The starting design was a nanobody with no settled place on its target, a DUF6471 domain-containing protein from Alphaproteobacteria. All structures and effects described here came from computation, and none from experiment. Residues are numbered sequentially along each chain, without an antibody numbering scheme.

Target: MPERTDWEEKAKGILRSEMARHSVTYAQLVEKLAKKGIEDNERNLRNKVSRGKFTAGFLLQCLSALGCTSLQLE

Starting nanobody: QVQLQESGGGLVQAGGSLRLSCAASERLSRILLMGWFRQAPGREREFLAQIFLSVNRTYYAESVKDRTTISRDNAKNTVYLEMNNLNADDTGIYFCAADDLDSDGDFGDFDYWGQGTQVTVSS

Backbone model:
């Protein structure tokens, strides 16, 4: 439980930090994902990000849509 | 709920430096970002610096970036603001602010604020 929680917090923090860095709201991220052929809606996207239990594939889709080219984990 | 407590304010000589501390009631790993603001009497609150704690990235207001550093100490759950070459225009109340990971707001919305610490720059 603690190990899963810490990593989920990290994953959520990475995604939210990149959204904030690029000044991208959840509504705008939905639009960016749609341009890449990935359908979602603001409510579902917000819920997935909030829970931090999204897949690695989903994380990569979002980071790619935001223009993120590198991650620093420490 | 994140509680924030600033310290390190007071009277500083012009040309001097300040180092403010902001202690958080939560581990920094549970906080999305922390920032520093200041407010002079009769003026609007001014952004100074922020740090995204999950990715350790910092951002500074253009007006102060050449003399300002934001940093962190995870063991103490504390974020610091250092500012050099102080002048009278730096006088004001300095606030620490935070947005935790569970916030529902859009980016840059600081939901938690400290009470502020007074910094007064004298000649």
């Amino acid at each position: 439980m603690p190990e899963r929680t810490d990593w989920e917090e990290k994953a959520k923090g990475i995604l939210r930090s990149e959204m904030a860095r690029h000044s991208v709201t959840y509504a705008q991220l939905v639009e960016k994902l749609a341009k890449k052929g990935i359908e979602d809606n603001e409510r579902n996207l917000r819920n997935k990000v909030s829970r931090g239990k999204f897949t690695a594939g989903f994380l990569l889709q979002c980071l790619s849509a935001l223009g993120c080219t590198s991650l620093q984990l420490e | 709920q994140v509680q924030l407590q600033e310290s390190g304010g007071g009277l500083v000589q012009a040309g001097g430096s300040l180092r403010l501390s902001c202690a958080a009631s939560e581990r920094l790993s549970r906080i999305l970002l922390m920032g520093w603001f200041r407010q002079a009497p009769g003026r609007e609150r001014e952004f100074l610096a922020q740090i995204f704690l999950s990715v350790n990235r910092t951002y500074y207001a253009e007006s102060v970036k050449d003399r300002t550093t934001i940093s962190r100490d995870n063991a103490k759950n504390t974020v610091y603001l250092e500012m050099n070459n102080l002048n009278a225009d730096d006088t004001g109340i300095y606030f620490c602010a935070a947005d935790d990971l569970d916030s529902d707001g859009d980016f840059g919305d600081f939901d938690y604020w400290g009470q502020g610490t007074q910094v007064t720059v004298s000649s």

The first mutant combined L32I in CDR1 with F52S in CDR2, where neither old residue had a definable contact. With these edits introduced, predicted affinity fell. The mutant also lacked a reliable pose, so no contact could explain the loss, and the starting design remained the parent.

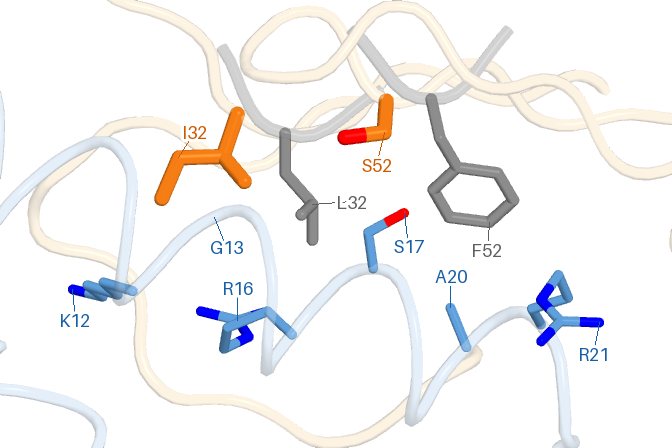
L32I and F52S near target Lys12, Arg16, Ser17 and Ala20, with old side chains in gray, new ones in orange and target residues in blue. The close-ups each come from a single predicted structure, whose polar contacts are dashed; the text goes by what most predictions agree on, which may be fewer bonds.

D99N and G105S altered two CDR3 residues, likewise without known partners. In silico, the pair raised affinity greatly, and this mutant became the parent. It adopted a defined pose in which the backbone of Ser105 hydrogen-bonded to the target's Arg16, while Asn99 made no lasting contact. Removing a charge or a flexible glycine may have settled the loop, but the two effects were not separated.

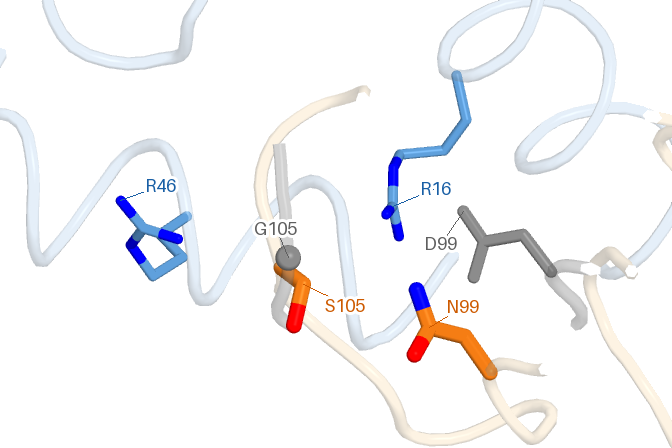
G105S and D99N, with target Arg16 and Arg46.

S54W replaced a CDR2 serine that lay against the target's Glu9, hydrogen-bonded to that residue's backbone and used its own backbone to bond to Lys10. When it was applied, predicted binding went down sharply. No dependable pose remained, perhaps because a large, mostly hydrophobic ring was ill suited to this close polar contact.

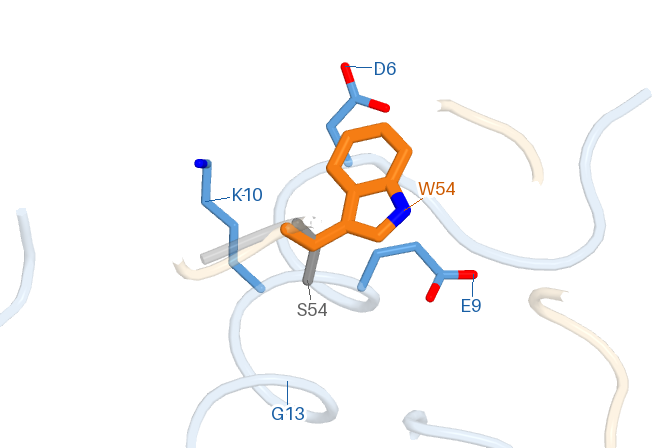
S54W laid onto the parent's pose, with target Asp6, Glu9, Lys10 and Gly13.

R57S shortened a CDR2 arginine that rested on the target's Ile14 and Ser17, hydrogen-bonded to Ser17 and the Gln72 backbone, and formed a salt bridge with Glu18. With this edit, modelled affinity fell. Ser57 only grazed target Arg21, and the binder shifted: its Arg27 and Arg30 paired with target Asp6 and Glu9, while Leu32, Phe52 and Ser54 lost contacts. Serine was probably too short to hold the original register.

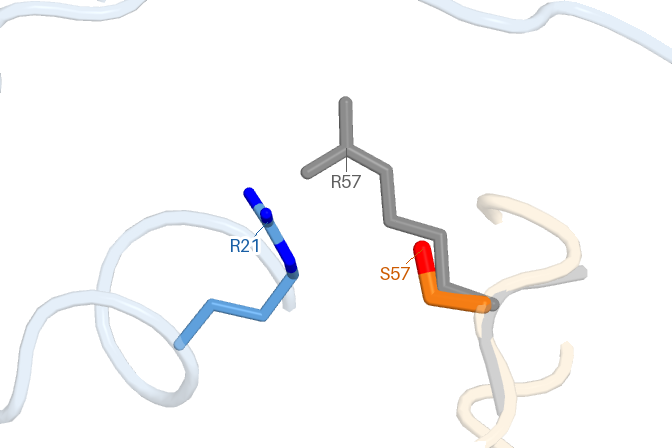
R57S beside target Arg21, with the parent laid onto the new pose.

R57G removed the same side chain, together with D102W at a CDR3 aspartate that paired with target Arg4 but lay near the like-charged Glu3. The calculations indicated much lower affinity. The mutant had no reliable pose, plausibly because salt bridges had been taken from two loops at once.

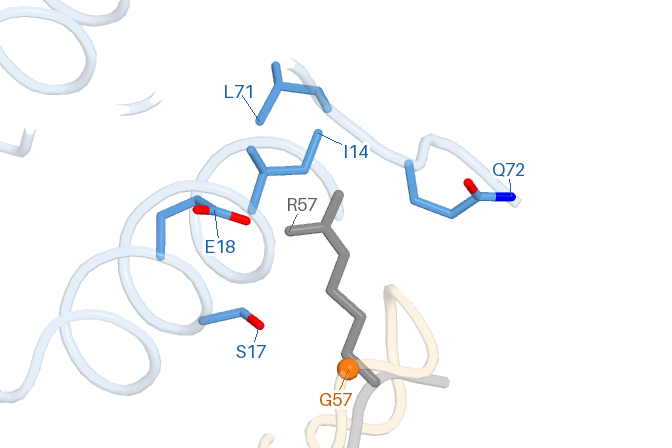
R57G, with target Ile14, Ser17, Glu18, Leu71 and Gln72.

R57Y put an aromatic ring in place of the arginine that bridged the target's Ser17, Glu18 and Gln72. Applied to the parent, it sent predicted binding down. Tyr57 hydrogen-bonded to Glu18 and packed against Glu18 and Arg21 of the target, but the binder slid as it had with serine. A neutral hydroxyl apparently could not replace the charged, branching guanidinium group.

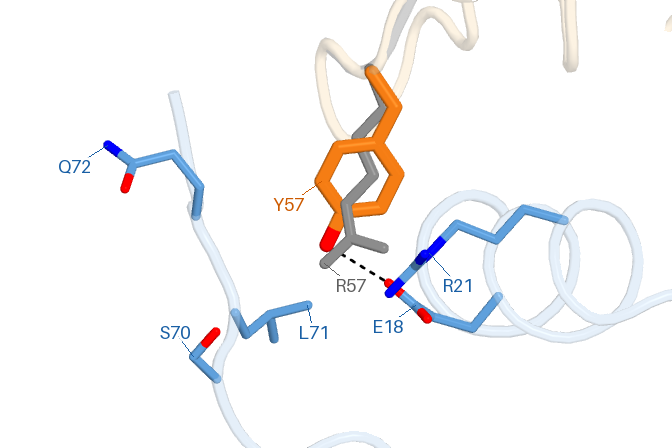
R57Y near target Glu18, Arg21 and Gln72, with the parent laid onto the new pose.

V55F and R57N changed both that arginine and a nearby valine, which sat on the target's Lys10 and Gly13. With both introduced, computed affinity fell steeply. No pose could be assigned with confidence. Phenylalanine may have crowded the helix surface, and asparagine may have fallen short of Glu18, but neither was tried alone.

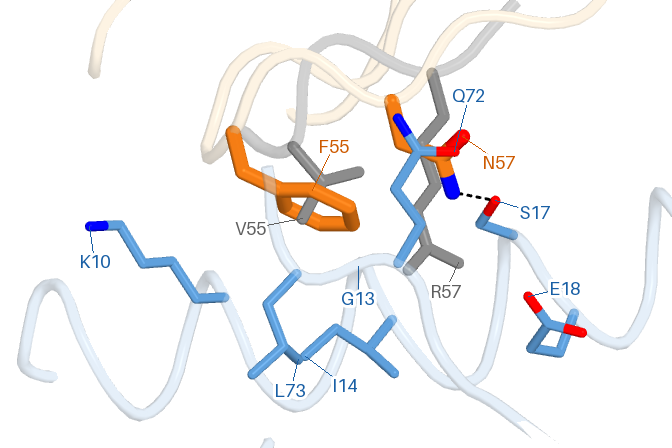
V55F and R57N, with target Lys10, Gly13, Ile14, Ser17 and Glu18.

R57K exchanged the partner of target Glu18 for another cation, and S103R replaced a CDR3 serine whose backbone bonded to target Arg16. In silico, affinity was essentially unaltered, and the parent was kept. Arg103 preserved the backbone bond, whereas Lys57 left Glu18 and lay against the target's like-charged Arg21. The binder shifted again, and the new salt bridges from its Arg27 and Arg30 may have offset the losses, although similar bridges had not rescued serine or tyrosine.

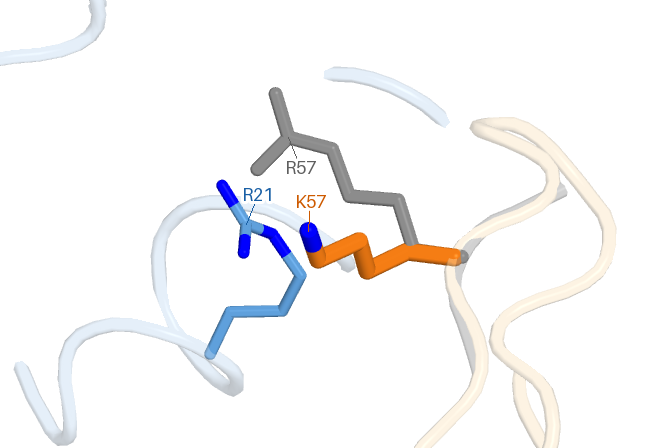
R57K beside target Arg21, with the parent laid onto the new pose.

R30S changed a CDR1 arginine with no steady partner in the parent, and S105P changed the serine whose backbone bonded to target Arg16. When they were applied, predicted binding dropped a long way. Ser30 stayed free and Pro105 kept the bond, but the surrounding contacts rearranged. Binder Asp104 turned from target Arg46 toward Arg16 and Tyr26, Ser103 lost its bond to Arg16, and Asp106 no longer packed on Tyr26. Proline may have distorted the loop, though R30S could also have contributed.

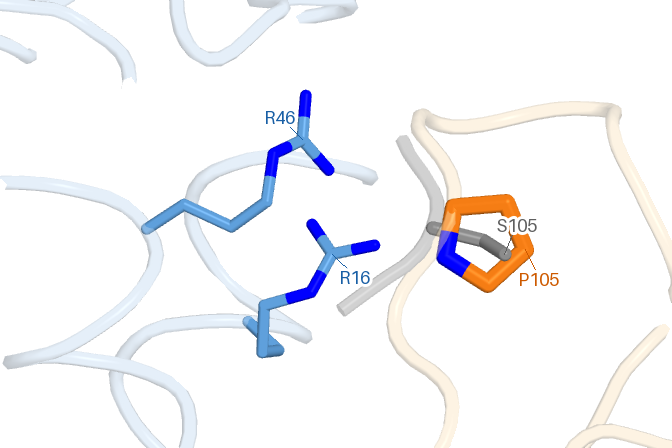
S105P, with target Arg16 and Arg46.

L32I was then tried alone, at a leucine that now packed on the target's Lys12. With this edit, predicted affinity fell. Isoleucine touched the same residue, so the contacts did not explain the difference. Branching closer to the backbone may have fitted less well.

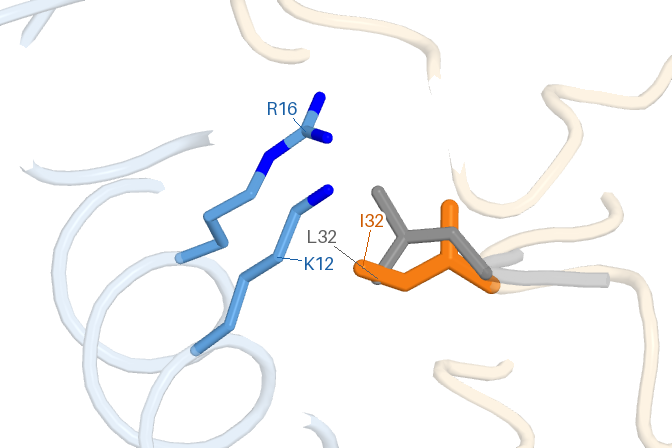
L32I, with target Lys12 and Arg16.

S54H returned to the serine that bonded to the target's Glu9 and Lys10. By calculation, it left affinity about the same, and it was not carried forward. His54 kept the backbone bond to Lys10 and packed on Gly13. In a shifted pose, binder Arg27 and Ser29 took over the contact with Glu9, while Leu32, Phe52 and Val55 lost packing. A polar ring thus seemed tolerable through an exchange of contacts.

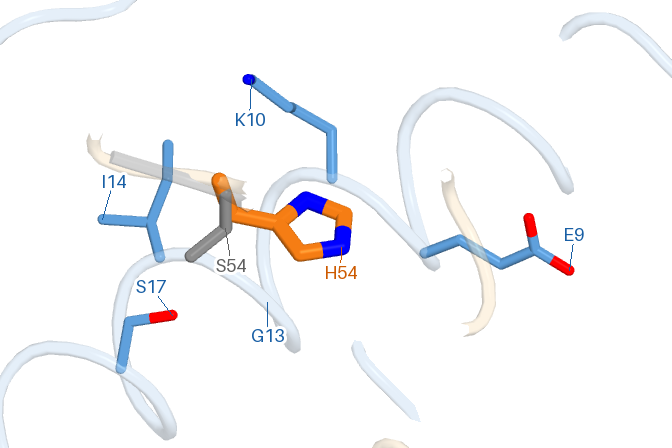
S54H near target Glu9, Lys10 and Gly13, with the parent laid onto the new pose.

F52W enlarged a ring lying across the target's Arg16, Ser17 and Ala20, while S103G trimmed the serine bonded to Arg16 through its backbone. With the pair applied, modelled binding went down. Gly103 retained that bond, but Trp52 packed only on Ser17 and Ala20, and the binder moved, breaking contacts made by Leu32, Ser54 and Val55. Either the larger ring or a looser CDR3 could have been responsible.

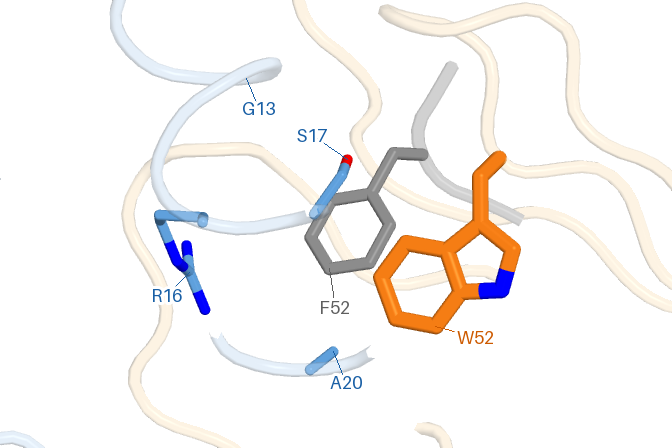
F52W, with target Gly13, Arg16, Ser17 and Ala20.

R57M removed the charge facing target Glu18, and D104E lengthened an aspartate that packed on target Arg46 and bonded to it through the backbone. With both introduced, predicted affinity fell heavily. The pose was no longer defined. Methionine could not have made arginine's polar contacts, though the share due to the glutamate was unknown.

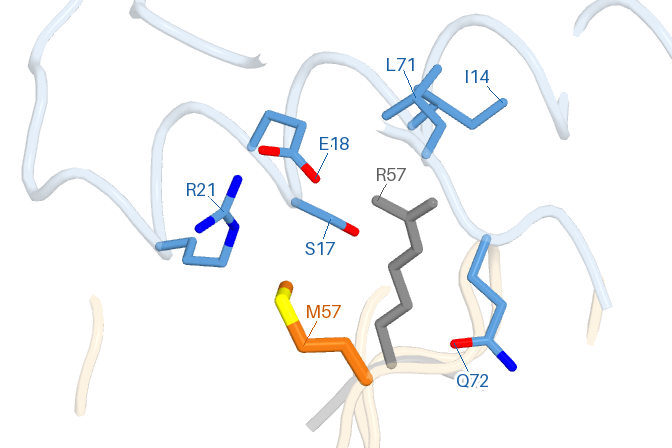
R57M, with target Ile14, Ser17, Glu18, Arg21 and Gln72.

S54L placed an aliphatic group where serine had bonded to the backbone of target Glu9. In silico, it lowered affinity greatly. As with tryptophan, no reliable pose emerged. Since histidine had been tolerated, hydrophobic bulk seemed a likelier cause than size alone.

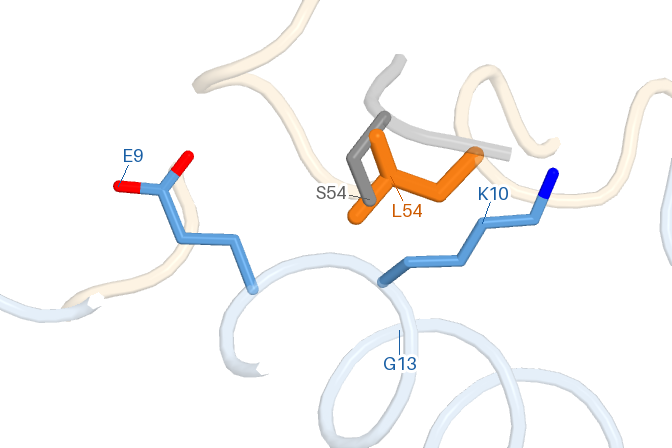
S54L, with target Glu9, Lys10 and Gly13.

G108L added a side chain to a CDR3 glycine that made no steady contact with the target. When it was applied, predicted binding went up markedly, and the mutant became the parent. Leu108 made no steady contact either, so the gain was presumably indirect. Leucine may have restricted the loop or packed within the nanobody.

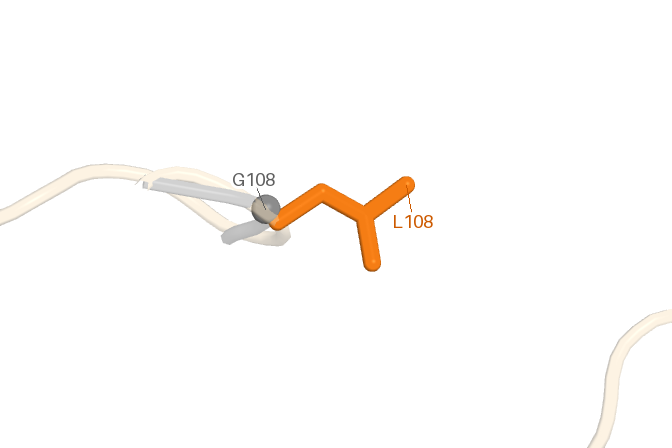
G108L, with no target residue close enough to be drawn.

D106Y replaced an aspartate that packed on the target's Thr25 and Tyr26, bonded to the Tyr26 backbone and formed a salt bridge with Arg46, despite lying near Glu42. With this edit, computed affinity fell sharply. Tyr106 merely packed on target Ala20 and Thr25, and the binder shifted at the expense of CDR2 contacts. The carboxylate's polar bonds were probably worth more than any relief from repulsion by Glu42.

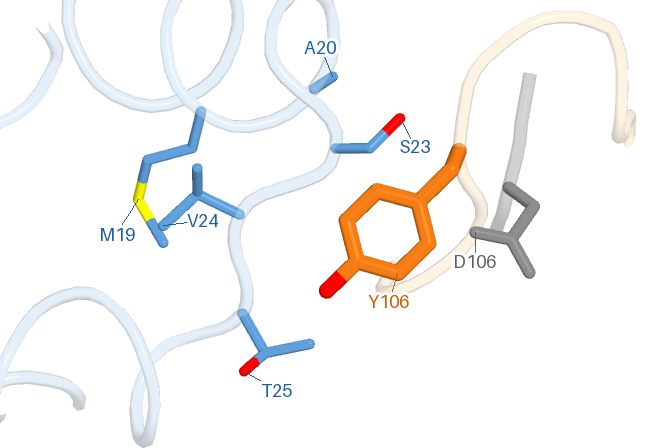
D106Y near target Ala20, Ser23, Val24 and Thr25, with the parent laid onto the new pose.

L101I changed a CDR3 leucine that packed on target Glu9 and bonded through its backbone to Arg4 and Lys12, and D109E changed an aspartate without a steady partner. In silico, the pair raised affinity, and both edits were kept. Ile101 made the same contacts as leucine, Glu109 remained free, and binder Leu32 gained packing on target Arg16. A subtle adjustment of the loops was plausible, but neither edit could be credited alone.

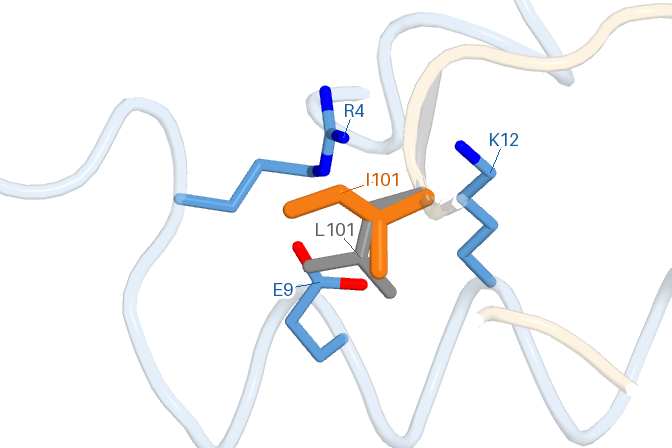
L101I, with target Arg4, Glu9 and Lys12.

This mutant, carrying D99N, L101I, G105S, G108L and D109E, was the best overall. It had a confidently modelled interface and was predicted to bind far better than the starting design.

Final nanobody: QVQLQESGGGLVQAGGSLRLSCAASERLSRILLMGWFRQAPGREREFLAQIFLSVNRTYYAESVKDRTTISRDNAKNTVYLEMNNLNADDTGIYFCAANDIDSDSDFLEFDYWGQGTQVTVSS

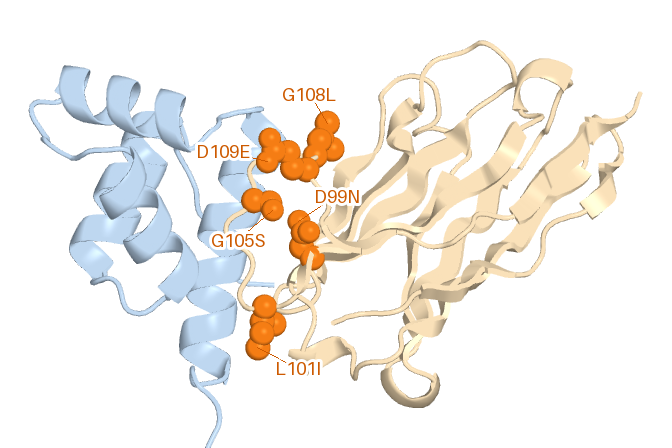
The final complex, with the target in pale blue, the binder in pale orange and the side chains that differ from the start as orange spheres.

The predictions favored a binder that laid CDR2 along the target helix running from Glu9 to Ala20. This called for a small polar serine at 54 beside Glu9, valine at 55 over Gly13, phenylalanine at 52 across Arg16 and Ala20, and arginine at 57 reaching Ser17, Glu18 and Gln72. In CDR1, leucine was preferred to isoleucine at 32.

In CDR3, the favored design offered backbone hydrogen bonds from positions 101 and 103 to 105 to the target's Arg4, Lys12, Arg16 and Arg46. Aspartates at 102 and 106 paired with Arg4 and Arg46, and Phe107 covered the target's Ala20 and Ser23 to Thr25. The largest predicted gains came from edits that replaced CDR3 glycines and added no steady side-chain contact, which suggested that loop shape mattered. The models argued against hydrophobic bulk at 54, uncharged residues at 57, tyrosine in place of the carboxylate at 106 and, less certainly, proline at 105.